# Shaping a minibinder for a DUF488 protein

How does a small helical binder cover a surface where positively charged lysines and arginines mingle with tryptophans, a valine and exposed loop backbone? It must bury nonpolar atoms without leaving charges or hydrogen-bonding groups stranded. The target posing this problem is a DUF488 domain-containing protein from Bacilli, possibly just one domain of it.

Target sequence: MTIEIQRIYENNQSEGTRILVDRVWPRGISKEDANLDFWLKELAPTTELRKWFNHDPKLYAAFKEKYAKELRDNESQKEAFEKLKSIISNTENDVILLFAAKDEQHNQAVVLQDLLN

Starting binder, 72 residues: QRKFKSEEEKQAAMEKEFKEQMYLFMFDFDNEIYGDPEFVLSPKEKEEFRAREYRIQHAYMRAMFEEYYRQQ

Here is the predicted structure of the unmutated complex.
Amino acid sequence: MTIEIQRIYENNQSEGTRILVDRVWPRGISKEDANLDFWLKELAPTTELRKWFNHDPKLYAAFKEKYAKELRDNESQKEAFEKLKSIISNTENDVILLFAAKDEQHNQAVVLQDLLN
Amino acid sequence: QRKFKSEEEKQAAMEKEFKEQMYLFMFDFDNEIYGDPEFVLSPKEKEEFRAREYRIQHAYMRAMFEEYYRQQ
């Protein structure tokens, strides 16, 4: 079992337990096309943190620390992170963390992958 | 996940979060279409595109939120 990340708009969808980790539903995608096993929207960064970060790579190091702190301190995000870990423990499939951001190296899915390895 | 004391409380939480997420969606969308010099559309075309994408996103998100909160 591996924990992979993939942009949700990728045409060649990876097989496995597919988990969307964005708070906002991806633009232009129906439920059918998303082909999700889980949408863990409570896991995503808070709206305030997301707006602050605004996909700026120069802020990514600080974003990682702030998001990790949210996951420890915010009850709904903490609970969602425990649910993510439970899903990982209960599946024999690879886990695919899905995100919408164009920057595939500086986003919340990368942070989650790092915290889980 | 969060337990709600009533259907009214659950509905209120859903509506509040839905509004916040639609706001964030439009924040990202506006940065994309108005902040990208390679996004070549007239002001009128940008507004029409924005309105169309808002309606599509609103419908998809409403459906997903209703299902999400039904499972809570």

All structures and changes in binding described here are computed, and none has been checked by experiment. Each mutant is made from, and compared with, the best design so far, called the baseline. Mutations and helix numbers always refer to the binder.

## Tyr60→Met and Tyr68→His

On helix 2, Tyr60 lies against target Gly28, Ile29 and Ser30, and Tyr68 against target Lys41 and Glu42. What happens when they become methionine and histidine?

Prediction: The pair is harmless but brings no gain, so the baseline stays. Met60 moves to target Trp25, while His68 only grazes target Lys41. Gains may offset losses.

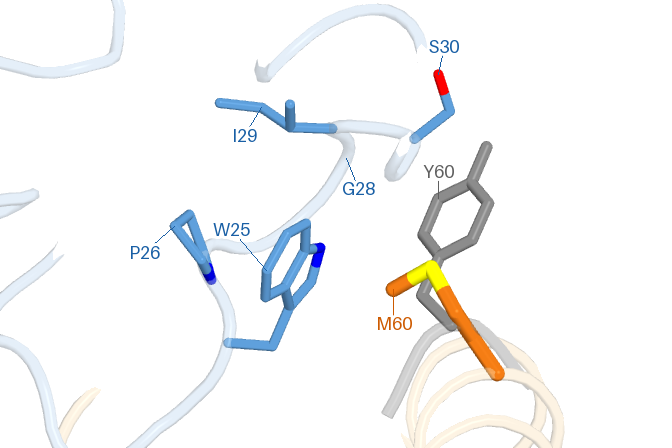
Tyr60→Met near target Trp25, Ile29 and Ser30, with the old side chain gray, the new one orange and target residues blue. Throughout, dashed lines are the polar contacts of just the one model drawn; some don't hold up in repeat predictions, and the text doesn't count them.

## Met61→Ile and Tyr69→Phe

Also on helix 2, Met61 rests on target Trp25 and Tyr69 brushes target Lys41. How do isoleucine and phenylalanine compare?

Prediction: They are neutral and are not kept. Ile61 still meets the tryptophan, and Phe69 has no lasting target contact. Preserving the nonpolar contact at position 61 is probably enough.

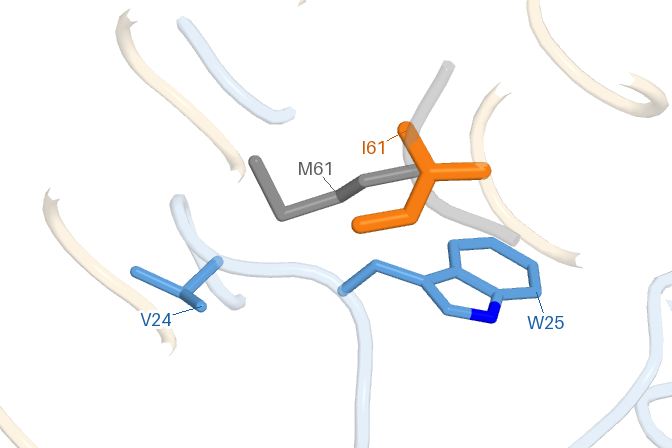
Met61→Ile beside target Val24 and Trp25.

## Gln21→His

Gln21, on helix 1, touches target Arg23 and Val24 and hydrogen-bonds to the Arg23 backbone. What does histidine do here?

Prediction: This mutation is strongly helpful and enters the baseline. His21 stays against target Val24 but bonds to the backbone of target Trp25. Binder Tyr60 also shifts to target Trp25 and the Lys31 backbone. A compact, rigid ring with polar nitrogens may suit this loop better than a flexible amide.

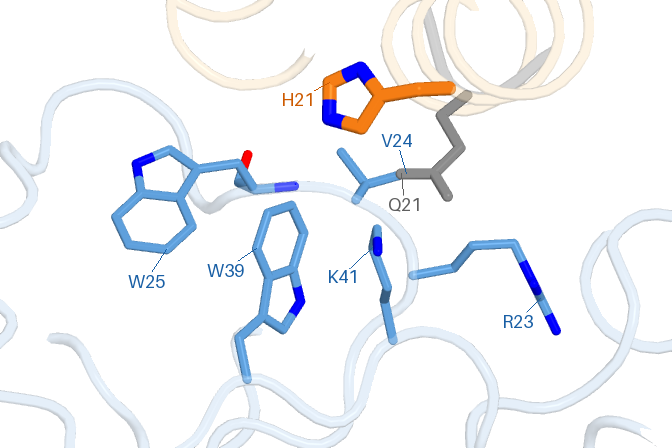
Gln21→His among target Arg23, Val24 and Trp25.

## Glu17→Arg

Glu17, on helix 1, forms a salt bridge with target Lys41 but sits near the like-charged target Glu42. What if its charge is reversed?

Prediction: Arginine is severely harmful and is dropped. No reliable bound arrangement emerges, so its contacts are unknown. Repulsion from the lysine plausibly outweighs any attraction to the glutamate.

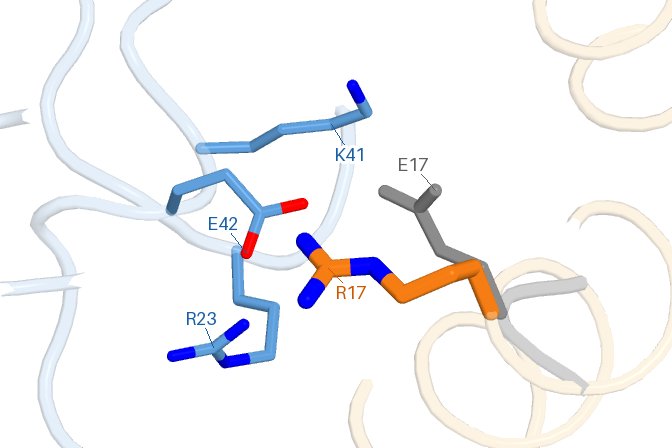
Glu17→Arg laid onto the earlier pose, near target Lys41 and Glu42.

## Glu17→Asp and Tyr60→Gln

Glu17 pairs with target Lys41, while Tyr60 touches target Trp25 and bonds to the Lys31 backbone. What follows from shrinking both?

Prediction: The change is harmless, with no advantage, and the baseline stands. Asp17 keeps the salt bridge, and Gln60 bonds to the backbone of target Ile29. Charge may matter more than length at position 17.

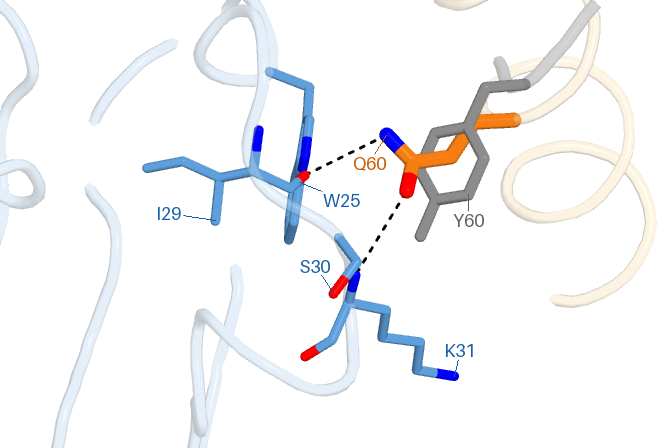
Tyr60→Gln near target Trp25, Ile29 and Lys31.

## His21→Phe

His21 contacts target Val24 and the Trp25 backbone. How does a different aromatic ring fare?

Prediction: Phenylalanine is very harmful, so histidine stays. The mutant cannot be placed on the target with confidence. Its larger ring cannot make the backbone hydrogen bond that both glutamine and histidine offer, which may explain the loss.

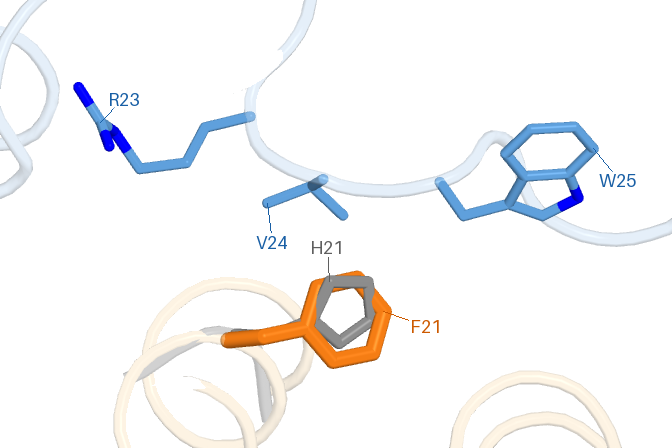
His21→Phe beside target Arg23, Val24 and Trp25.

## Phe29→Leu and Tyr60→Gln

Phe29, on helix 1, leans on target Arg27, and Tyr60 still meets target Trp25 and Lys31. What do leucine and glutamine do together?

Prediction: The combination is helpful, and both mutations carry forward. Leu29 keeps the arginine contact, Gln60 bonds to the target Ile29 backbone, and binder Leu24 regains target Thr47. Gln60 gives no gain alongside Asp17, which hints at a role for Leu29, but neither mutation is tested alone.

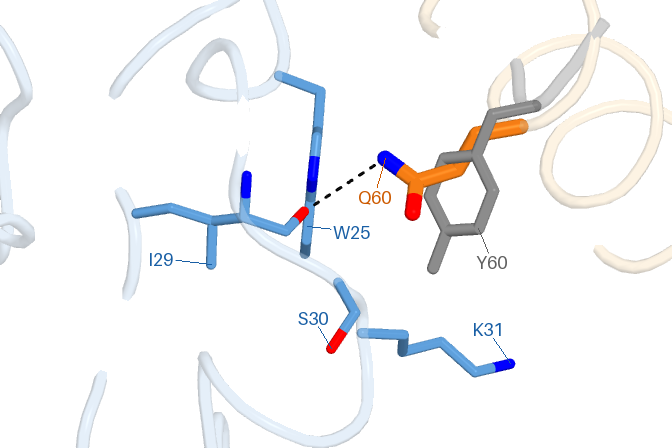
Tyr60→Gln with target Trp25, Ile29, Ser30 and Lys31.

## Gln57→Trp

From helix 2, Gln57 hydrogen-bonds to the backbone of target Trp25. What comes of putting tryptophan there?

Prediction: It is markedly harmful and is discarded. Yet Trp57 retains the bond and adds contact with target Val24, so the contacts do not explain the result. Crowding is one possibility.

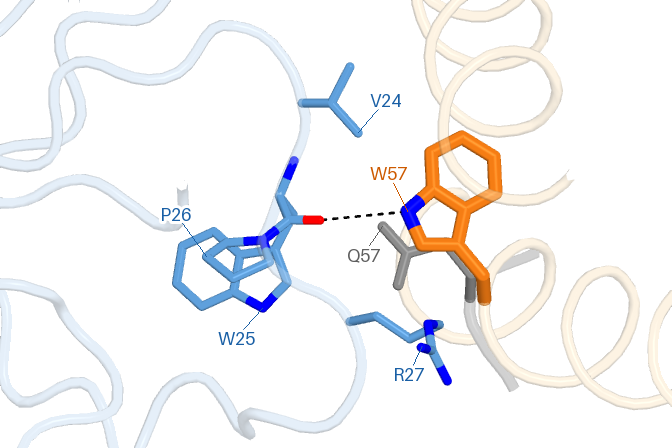
Gln57→Trp beside target Val24, Trp25 and Pro26.

## Glu20→Asn and Glu53→Asn

Glu20, on helix 1, hydrogen-bonds to target Thr47, and Glu53, on helix 2, forms a salt bridge with target Arg27. What if both become short, uncharged amides?

Prediction: The effect is highly harmful, and the baseline is unchanged. There is no dependable model of the complex. Losing both reach and negative charge against a basic surface is a likely cause.

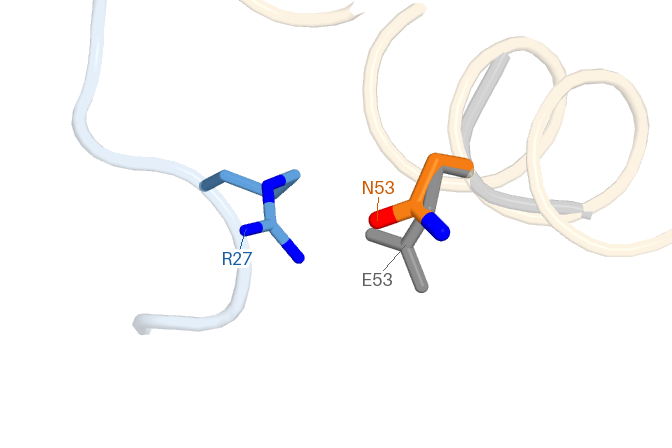
Glu53→Asn laid onto the earlier pose, beside target Arg27.

## Phe25→Leu and Asp28→Gln

On helix 1, Phe25 covers target Val24 and Arg27, while Asp28 pairs with the charge of target Arg50. How do leucine and glutamine perform?

Prediction: Together they are harmful, and neither is kept. Both still touch the same partners, but the salt bridge disappears, as does binder Gln57's bond to the target backbone. Either lost charge or reduced bulk could be responsible.

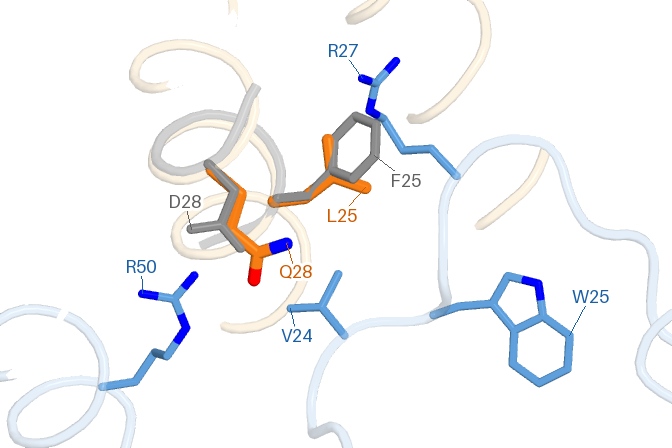
Phe25→Leu and Asp28→Gln near target Val24, Arg27 and Arg50.

## Tyr23→Asp and Met64→Trp

Tyr23, on helix 1, touches target Thr47 and hydrogen-bonds to target Lys51. Met64, on helix 2, sits against target Trp25 and Trp39. What do an acid and a large ring change?

Prediction: This pair is helpful and joins the baseline. Asp23 forms a salt bridge with target Lys51, and Trp64 lies against target Trp39 and Lys41, though binder Gln60 loses its backbone bond. Charge pairing, broader packing or both may contribute.

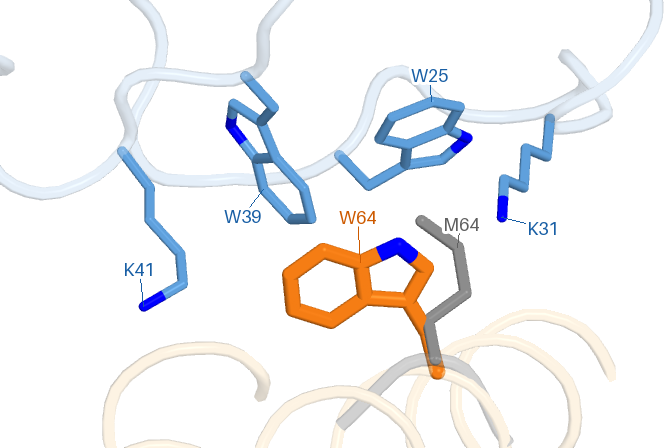
Met64→Trp among target Trp25, Trp39 and Lys41.

## Asp23→Pro and Leu24→Met

Asp23 pairs with target Lys51, and its neighbor Leu24 nestles among target Val24, Thr47, Arg50 and Lys51. What happens with proline and methionine?

Prediction: These mutations are strongly harmful and are left behind. The binder shifts, Pro23 makes no stable contact, and Met24 only skims target Asn54 and His55. Proline may distort helix 1, and methionine may fit the leucine's niche poorly.

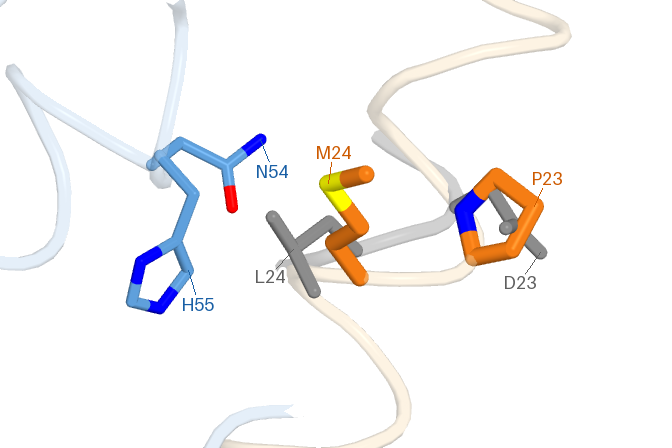
Asp23→Pro and Leu24→Met near target Asn54 and His55, with the old binder laid onto the new pose.

## Phe27→Ile and Glu32→Gln

Along helix 1, Phe27 rests on target Lys51 and Asn54, and Glu32 forms a salt bridge with target Arg27. What if the ring and the charge are removed?

Prediction: Doing so is harmful, and the baseline holds. Ile27 hardly reaches the lysine, Gln32 hydrogen-bonds to the arginine, and binder Asp23 loses its salt bridge. Thinner packing and weaker charge pairing could both play a part.

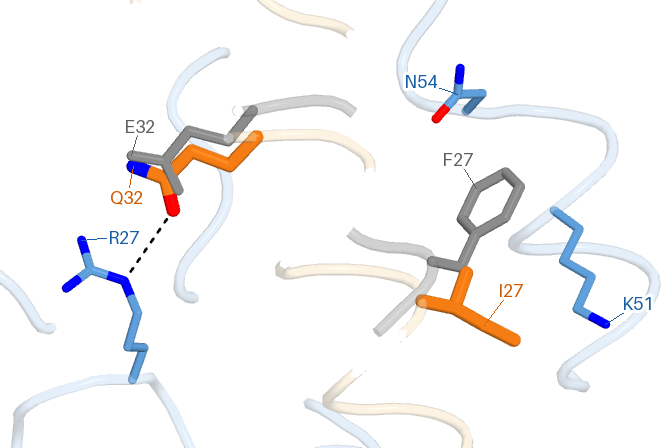
Phe27→Ile and Glu32→Gln with target Arg27, Lys51 and Asn54.

## Tyr68→Glu

Tyr68 lies along target Lys41. How does an acid compare with the ring?

Prediction: The swap is harmless but no better, so tyrosine remains. Glu68 forms a salt bridge with the lysine, while binder Trp64 trades that lysine for target Trp25. The new bridge may merely replace the lost packing.

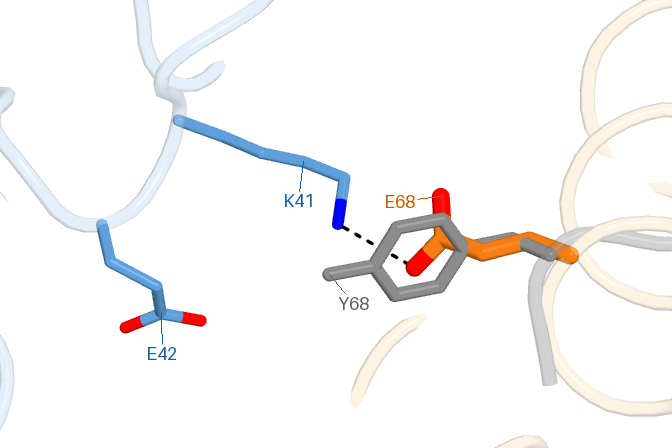
Tyr68→Glu beside target Lys41 and Glu42.

## Glu20→Thr and Glu53→Gln

Glu20 now only brushes target Thr47, while Glu53 lies against target Arg27 and pairs with its charge. What do threonine and glutamine do?

Prediction: The outcome is neutral, and neither is adopted. Thr20 remains marginal, and Gln53 touches the arginine without a salt bridge. These charges thus appear dispensable here, so the earlier asparagines may instead suffer from their shape or poor helix-forming tendency.

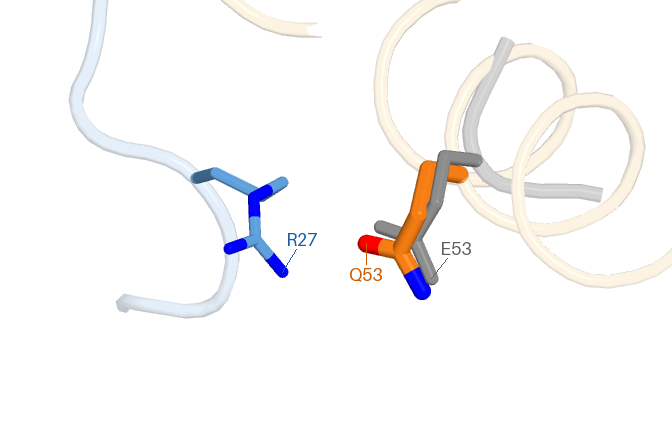
Glu53→Gln beside target Arg27.

## Phe27→Trp and Phe65→Asn

Phe27 meets target Lys51 and Asn54, and Phe65, on helix 2, meets target Lys41. What if the first grows and the second turns small and polar?

Prediction: The combination is very harmful and is not retained. Trp27 keeps its partners, but Asn65 loses steady contact, the binder shifts, and binder Phe25 leaves target Val24. Added bulk or lost support could each unseat it.

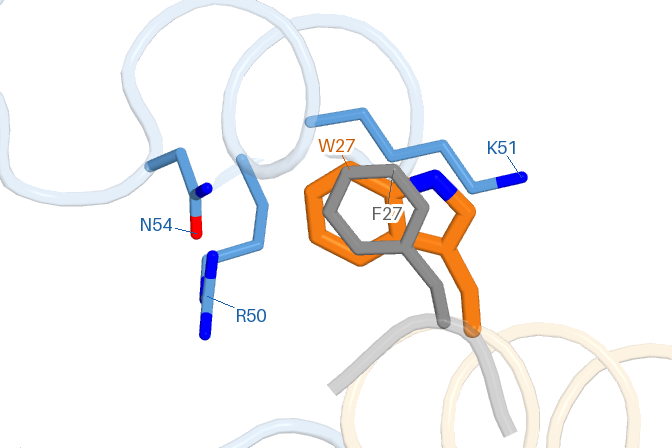
Phe27→Trp near target Arg50, Lys51 and Asn54.

## Which design ranks highest?

The best design carries Gln21→His, Tyr23→Asp, Phe29→Leu, Tyr60→Gln and Met64→Trp. Its interface is confidently modelled, and it is predicted to bind far better than the start.

Final sequence: QRKFKSEEEKQAAMEKEFKEHMDLFMFDLDNEIYGDPEFVLSPKEKEEFRAREYRIQHAQMRAWFEEYYRQQ

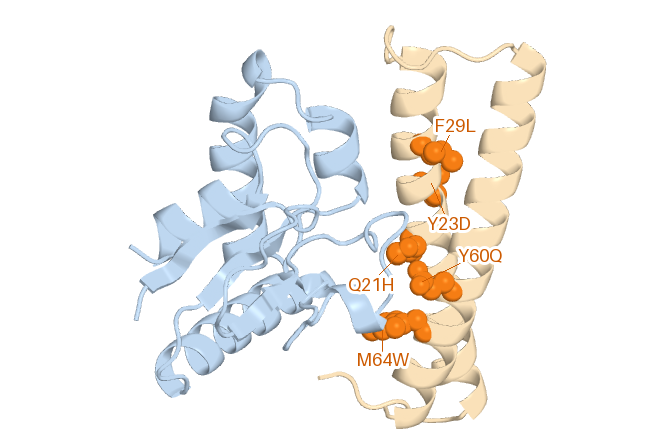
The final complex, with the target pale blue, the binder pale orange and side chains that differ from the start as orange spheres.

## What does this target want from a binder?

Beside the target's Val24–Trp25 loop, the predictions favor modestly sized polar side chains, His21 and Gln57, over phenylalanine and tryptophan respectively. They favor nonpolar packing from binder Leu24, Phe25 and Phe27 on helix 1 and Met61, Trp64 and Phe65 on helix 2, although that evidence comes from paired mutations.

The favored design also places acids at binder positions 17, 23, 28 and 32, facing target Lys41, Lys51, Arg50 and Arg27 respectively. Binder position 53 appears to accept glutamine, and positions 60 and 68 tolerate varied chemistry. The predictions argue against a positive charge at 17, and against the combinations that put proline into helix 1 or asparagine at helical contact positions.